# Fitting a minibinder to a helix and a strand edge

How does a small protein grip a surface crowded with charged and polar side chains? This site, on a DUF4440 domain-containing protein from Sphingomonadales, presents a helix rich in arginine, glutamine and glutamate beside the edge of a β-sheet. A binder has to accommodate those groups while finding nonpolar surface to rest against.

The target sequence: MDQFIARIETLEHQLMRAWMVRDRKAMRGLLSRDFIFHLAGGKGAILDRPSWLDAASGRFKLEAYRFGDVYARQLGRTAVFVAPIALEMKMGPLEWTGEFRLTDVWQKGRVRRSWNLVERVLARPESDEDMPAAIRDLQLWR

The starting minibinder, 88 residues long: SSRREFNRFMDDQKERLEDVLRSGKSDSEKAKEFREILEDLTDFPRKHWLKKKYNDEFVDFLSEVFKEYEKALKRSGGGSDYDFDDDD

A model of the two together, with the target as the first chain:
């Protein structure tokens, strides 16, 4: 468990660096062939691996990030990482700085034996806090 | 303020890593110490923005400590690591 969490957090930071410096090759190495990016909320958006790589190595720039409290869970060869994340992003003249929730699904390959990101969901937080607060009150752990 | 705080933090953690590497501790004890450094490294970006200028240094060091952690675990366990992941 300790090694698992350390590995996933290291991979998360390596991926964020690769995006931040627009290193296409490094991002390709961390992403699975069938990687999908989701922007959740409203109509949303979906980018496949080639679309994400073109955008992230080009016009879709990450300027800064900050993780919140991390949740990570291993299910055999699959890992789920969930965290609040503050992001500062740019695309041409458009700028976004805000709080998001990141959900990443990693999978360990049988051939390459490396963990690769299969799915990333980036979501805006709910504007209505009443329901999320009520659901949090149902937690049985601290 | 942010740059001075980052530089101080990184200098402290690099000194921690060198102290562990030079120690005569067992591989099991070293693994425990490396894990503690990794926890503090991953805790830093929960309180502070990681900007482009710092990120290469931060991620390079995080990756280095993780490699040392894996090596120490492997030596200490004699097969206790169930995953032979290639971090690159």

All structures and binding outcomes here are computer predictions, not measurements.

At the start, the binder's third helix lies along the target helix, from Q3 to M20. The end of its second helix and the following loop meet the target strand around Y65. Each trial mutates the binder that is the running best at that point.

## 1. K51R

Loop residue K51 only grazes target M20, E63 and A64. Does K51R favor or disfavor binding? It is predicted to favor binding, and becomes the running best.

R51 rests against target A64 and forms a salt bridge with E88, which binder W49 now touches too. Arginine's longer reach probably makes that pairing possible. Binder S80 also gains a backbone hydrogen bond to target Q3.

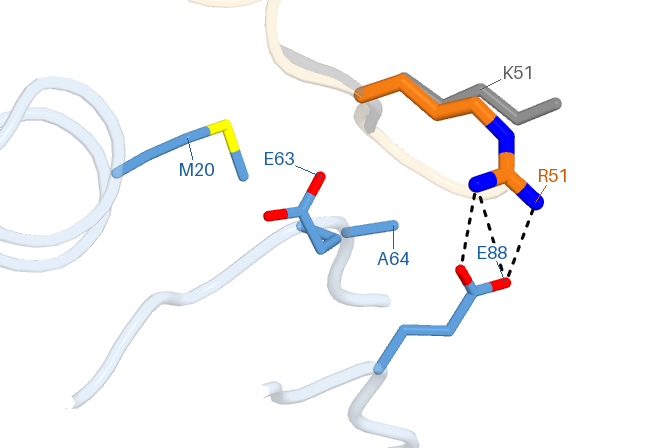
K51R, with the old side chain in gray, the new one in orange, and target M20, E63, A64 and E88 in blue. The close-ups each come from a single predicted structure, whose polar contacts are dashed; the text goes by what most predictions agree on, which may be fewer bonds.

## 2. F58I

In the third helix, F58 leans on target H13. Is F58I worth synthesizing for tighter binding? No, it is predicted to bind worse.

I58 makes no lasting target contact, and the backbone hydrogen bond between binder P45 and target F67 is among the other losses. The shorter, branched side chain probably cannot span the gap that the ring fills.

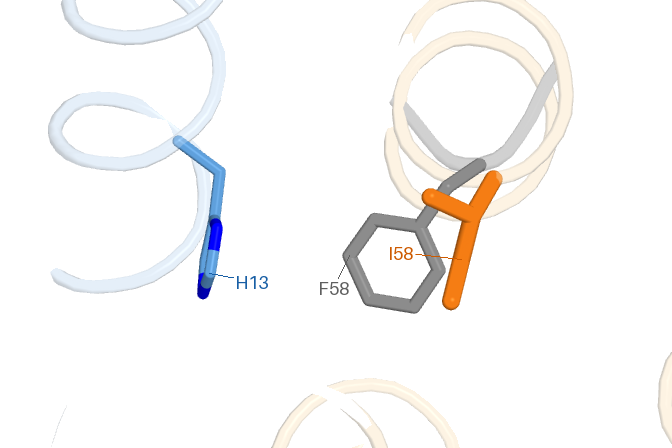
F58I beside target H13.

## 3. W49F, R51K, S63T and E70K

In the loop, W49 covers the target sheet and R51 pairs with target E88. In the third helix, S63 hydrogen-bonds to target Q14 and E70 pairs with target R7. Is the binder improved by W49F, R51K, S63T and E70K together? It appears not; predicted binding worsens sharply.

Both salt bridges vanish and F49 covers less of the sheet, while T63 keeps the hydrogen bond. Placing lysine near target R7 is a plausible cause, though no mutation is isolated.

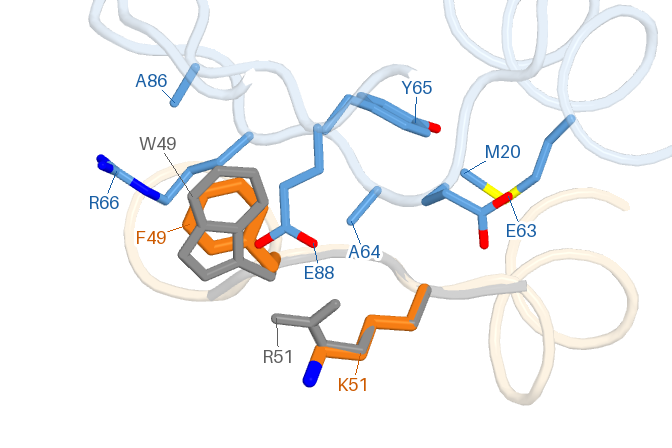
W49F and R51K near target A64, Y65, R66 and E88.

## 4. R46L and D81M

R46, in the second helix, forms a salt bridge with target E9 and contacts target G68 and V70. D81, in the fourth, pairs with target R7 and K108. Do R46L and D81M help or hinder binding? They are predicted to hinder it greatly.

The variant has no reliable placement on the target, so its contacts cannot be read. Removing charged partners from two separate regions may be too much to absorb.

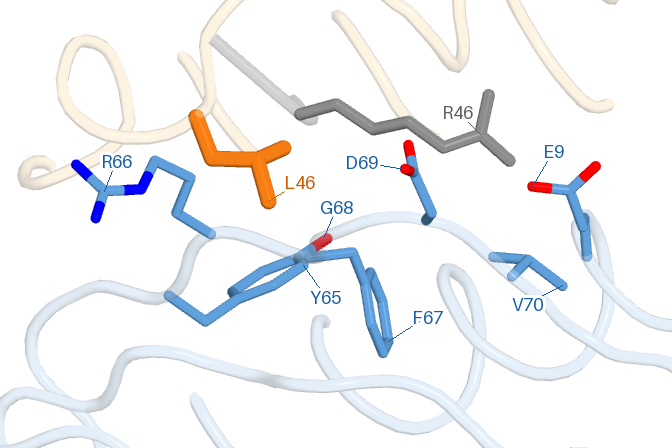
R46L laid onto the earlier design's pose, near target E9, G68 and V70.

## 5. N55D

N55, early in the third helix, sits against target R17 and M20 and hydrogen-bonds to target Y65. Is N55D worth making? No, it is expected to bind more weakly.

D55 keeps those contacts, so they do not explain the decline, although a few shift elsewhere. One possibility is that partly burying a charge beside target M20 costs more than nearby R17 repays.

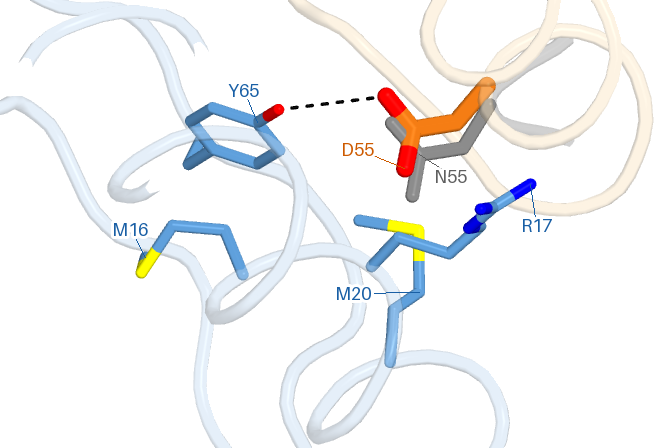
N55D among target M16, R17, M20 and Y65.

## 6. K47F

K47, in the second helix, only brushes target R66. Does K47F make a better binder? Apparently not; modelled binding is far worse.

F47 is just as loosely engaged, while binder W49 loses touch with target E88 and binder N55 with target R17. The new ring may disturb the neighboring loop, but the contacts do not account for so large a drop.

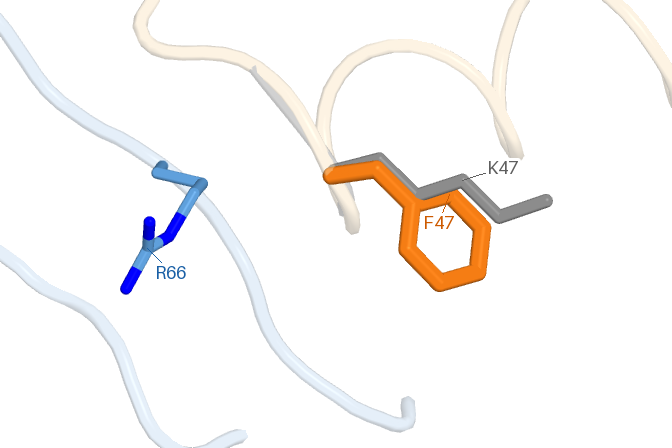
K47F beside target R66.

## 7. K32E

K32, also in the second helix, has no persistent contact with the target. Does K32E favor binding or work against it? It is predicted to do neither, so the running best stays.

E32 is equally detached. The position probably lies too far from the interface for a charge reversal to matter.

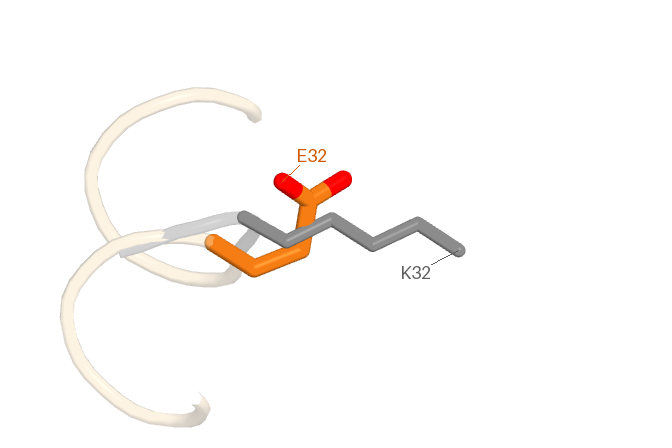
K32E, with no target residue close enough to draw.

## 8. D60K

D60, in the third helix, forms a salt bridge with target R17. Would D60K be worth synthesizing? Probably not; computed binding looks unchanged.

K60 puts a positive charge near target R17, and binder D56 loses its backbone hydrogen bond to that arginine. The tolerance suggests an exposed, dispensable salt bridge, perhaps because D56 still offers a negative charge nearby.

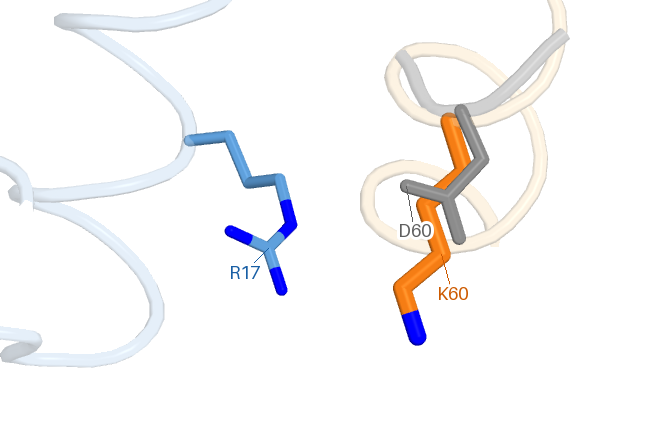
D60K beside target R17.

## 9. P45A, R46L, R51I and D83R

P45 touches target H13 and bonds to the backbone of target F67. R46 and R51 pair with target E9 and E88, while D83 has no stable partner. Is the binder improved by P45A, R46L, R51I and D83R? It appears not; predicted binding weakens.

L46 lies against target F67 and G68, but A45, I51 and R83 make only glancing contact. Losing both arginine salt bridges is a likely contributor, though the effects cannot be separated.

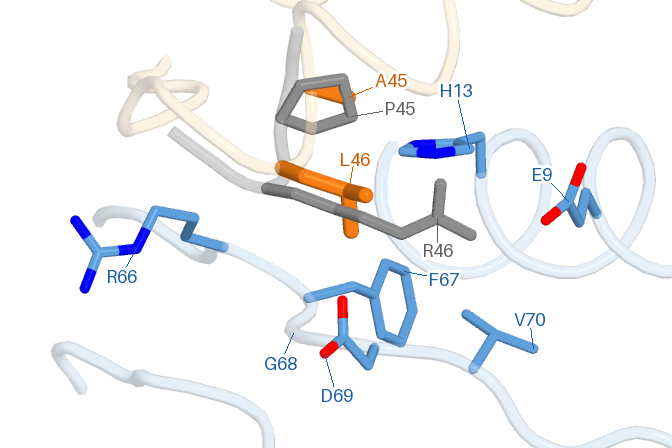
R46L and P45A near target E9, H13, F67 and G68.

## 10. L62H and G79L

The binder's L62, midway along the third helix, nestles against target T10 and H13. Loop residue G79 skims target Q3. Do L62H and G79L favor or disfavor binding? In the prediction, they strongly disfavor it.

H62 hydrogen-bonds to target T10 but leaves H13, and L79 finds no partner. Binder R46 also loses its salt bridge to target E9. A polar ring may fit poorly in this central packing position, although replacing a flexible glycine could also hurt.

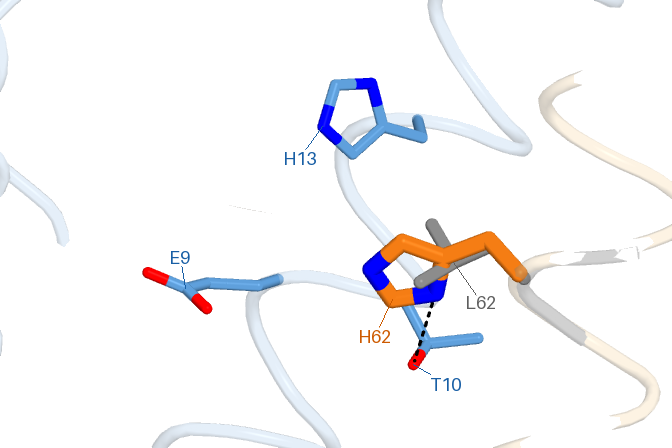
L62H near target E9, T10 and H13.

## 11. F66Y

F66, in the third helix, lies across target A6, R7 and T10. Is F66Y worth making for a tighter grip? Probably not; predicted binding is about the same.

Y66 gains a hydrogen bond to target Q3 but gives up T10, and binder E70 loses its salt bridge to target R7. The gain and the losses may simply cancel.

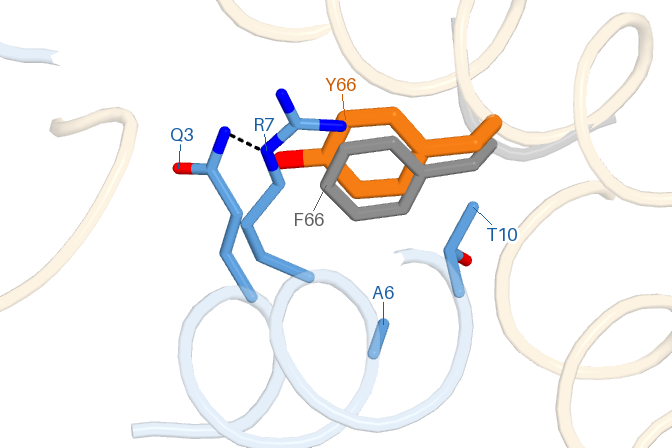
F66Y against target Q3, A6, R7 and T10.

## 12. R51K, S63P, E70D and L73Q

R51 pairs with target E88, while S63, E70 and L73 line the third helix, meeting target Q14, R7 and Q3 respectively. Do R51K, S63P, E70D and L73Q improve the binder? It seems not; computed binding falls steeply.

No dependable bound arrangement emerges. Proline could kink the helix, and the shorter charged side chains could miss their partners, but the blame cannot be assigned to any one change.

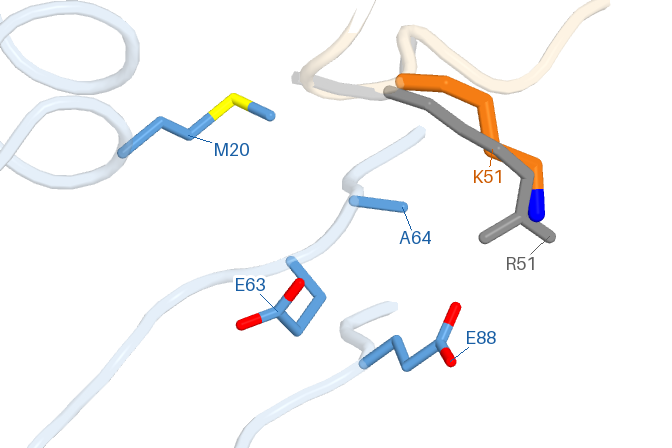
R51K with target M20, E63, A64 and E88.

## 13. F34Y, S80D, Y82D and D83L

S80, in the fourth helix, has a backbone hydrogen bond to target Q3, whereas F34, Y82 and D83 make no sustained contact. Do F34Y, S80D, Y82D and D83L help or harm binding? Neither, by prediction, and they are set aside.

The bond to target Q3 disappears, D82 just reaches target R113, and the others stay unengaged. These positions seem to contribute little to the interface.

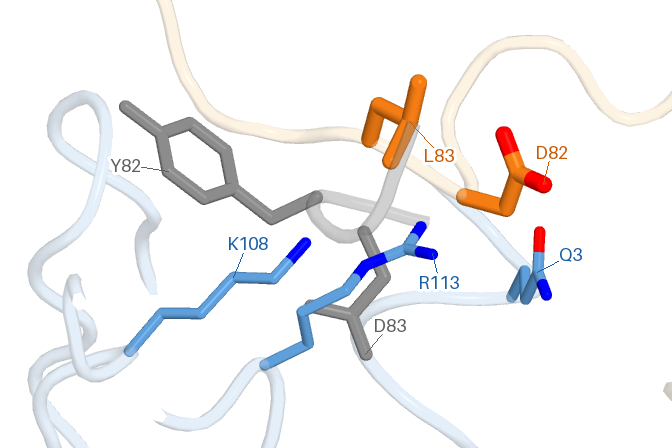
Y82D and D83L with target Q3, K108 and R113, the old binder laid onto the new pose.

## 14. W49A and N55V

W49 spreads over target A64, Y65, R66, A86, L87 and E88. N55 touches target R17 and M20 and hydrogen-bonds to target Y65. Is a variant with W49A and N55V worth synthesizing? Yes, likely so: it is predicted to bind better and becomes the running best.

A49 hardly reaches the sheet, and V55 keeps the packing without the hydrogen bond. Binder R46 gains a backbone hydrogen bond to target R66 as binder P45 loses its own to target F67. Valine may suit the nonpolar surface of target M20, and a smaller residue 49 may let the loop resettle. Neither mutation is tested alone.

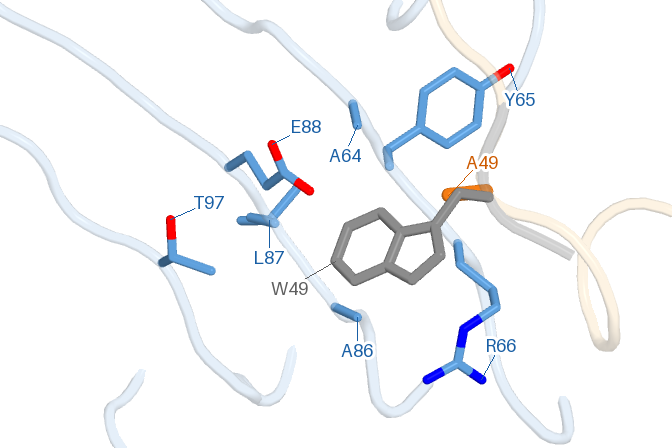
W49A over target A64, Y65, R66, A86, L87 and E88.

## 15. R35H, V59I, E70I and D87E

R35 touches target D2, and V59 sits among target H13, Q14 and R17. E70 pairs with target R7, and D87 grazes target R113. Is the binder improved by R35H, V59I, E70I and D87E? It appears not; predicted binding is much weaker.

H35 moves to target M1, I59 keeps the same neighbors, E87 is unengaged and I70 loses the salt bridge. That loss is a reasonable suspect, though crowding at position 59 could contribute.

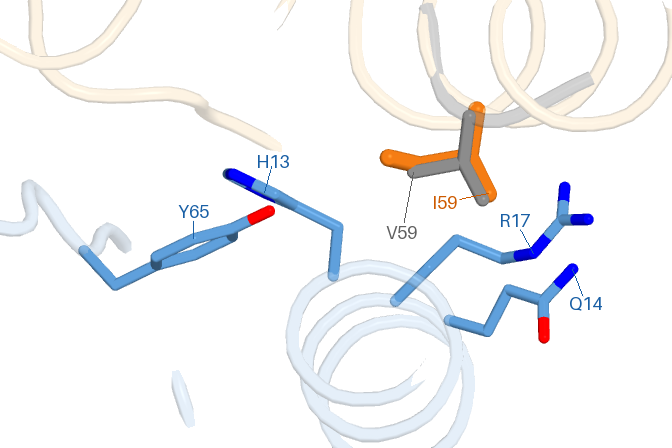
V59I among target H13, Q14, R17 and Y65.

## 16. K32E, P45A, L50I and D83L

P45 rests on target H13, and loop residue L50 meets target Y65 through both packing and a backbone hydrogen bond. K32 and D83 have no regular partners. Do K32E, P45A, L50I and D83L favor or disfavor binding? They are predicted to favor it, and all four join the running best.

I50 preserves both interactions, A45 makes only light contact, and E32 and L83 remain off the interface. The contacts offer no clear explanation. K32E was neutral alone, and β-branched isoleucine might stabilize a strand-like backbone beside target Y65, but its role is not isolated.

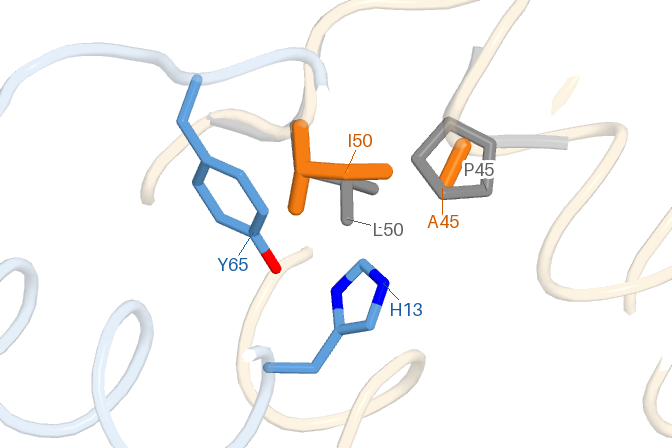
L50I and P45A with target H13 and Y65.

## 17. F84W

F84, in the fourth helix, lightly brushes target K108 and R113. Is F84W worth making? Probably not; modelled binding holds level, and the running best stays.

W84 finds no lasting contact, although binder D86 gains a salt bridge to target R113. There seems to be no pocket here to reward a larger ring.

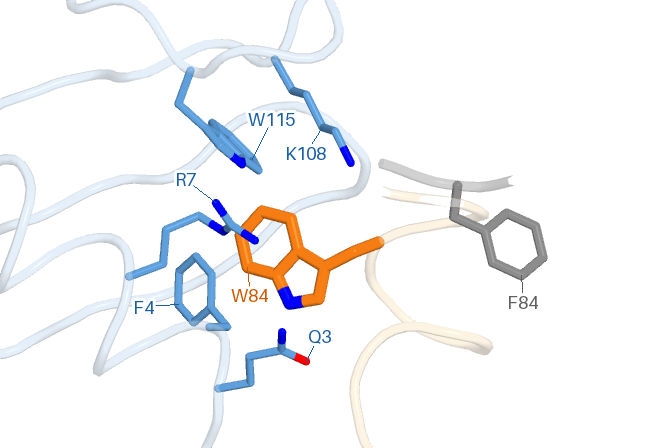
F84W near target R7, K108 and W115, the old binder laid onto the new pose.

## 18. K52R

Loop residue K52 lies against target M20. Does K52R improve the binder? It appears not; predicted binding is essentially unchanged, so lysine stays.

R52 keeps that packing, hydrogen-bonds to the backbone of target M20 and L62, and forms a salt bridge with target E63. These additions may only repay the cost of shedding water and immobilizing a flexible side chain.

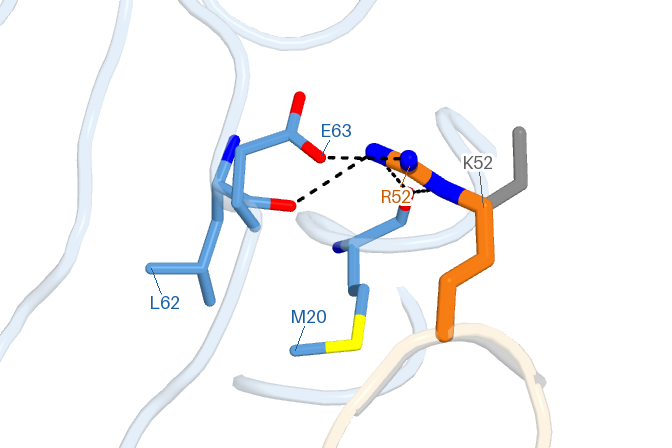
K52R with target M20, L62 and E63.

## 19. R46N, K47L, V55L and F84L

R46 has a backbone hydrogen bond to target R66 and touches target G68, while V55 sits against target R17 and M20. K47 skims target R66, and F84 target K108 and R113. Do R46N, K47L, V55L and F84L help or hinder binding? They are expected to hinder it severely.

Yet the main contacts persist, N46 adds a hydrogen bond to target D69, and L84 adds a backbone one to target K108. The contacts therefore do not explain the result. As in trial 6, a hydrophobic residue replaces K47, which hints that this lysine matters.

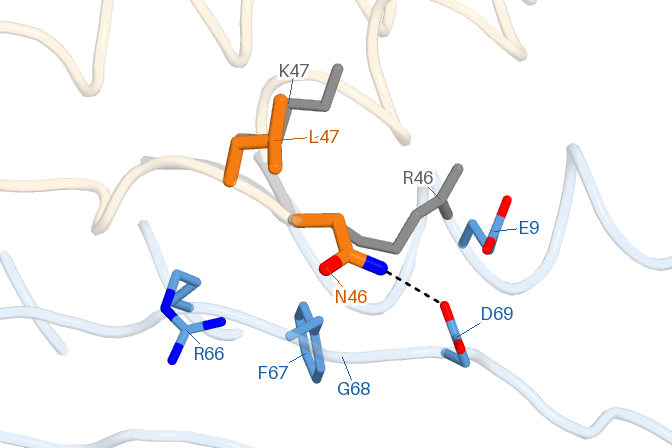
R46N and K47L near target E9, R66, G68 and D69.

## The overall best design

The design from trial 16 is the overall best, with far better predicted binding than the start and a confidently modelled interface. It carries K32E, P45A, W49A, L50I, K51R, N55V and D83L.

Its sequence: SSRREFNRFMDDQKERLEDVLRSGKSDSEKAEEFREILEDLTDFARKHAIRKKYVDEFVDFLSEVFKEYEKALKRSGGGSDYLFDDDD

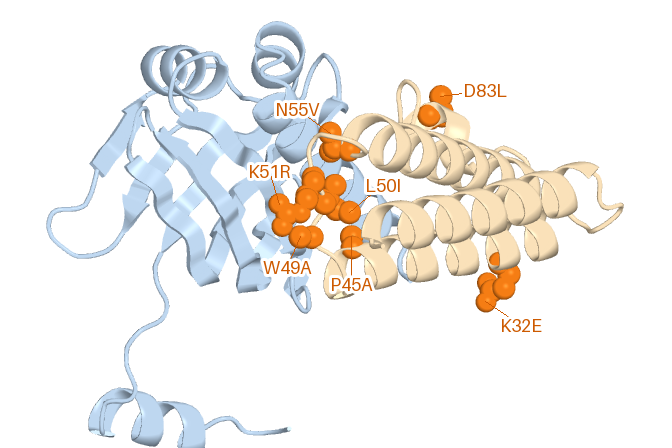
The final complex, with the target in pale blue, the binder in pale orange and side chains that differ from the start as orange spheres.

## What this target wants from a binder

Along the target helix, the predictions favor a nonpolar stripe: compact side chains at binder V55 and V59, leucine at 62 and an aromatic ring at 66, extended by Y69 and L73. Phenylalanine is preferred to isoleucine at 58. Polar partners flank the stripe, with binder D56, S63 and E70 meeting target R17, Q14 and R7.

At the sheet edge, the favored design makes backbone hydrogen bonds from binder R46 and I50 to target R66 and Y65, and uses arginine at 51 to reach target E88. A bulky residue at 49 is unnecessary, at least alongside V55.

The predictions argue against aspartate at binder position 55 and phenylalanine at 47. With less certainty, because the mutations come in groups, they also discourage replacing binder R46 or E70, making position 62 polar, or putting proline in the third helix. Extra polar contacts at 52 or 66 bring no predicted gain on their own.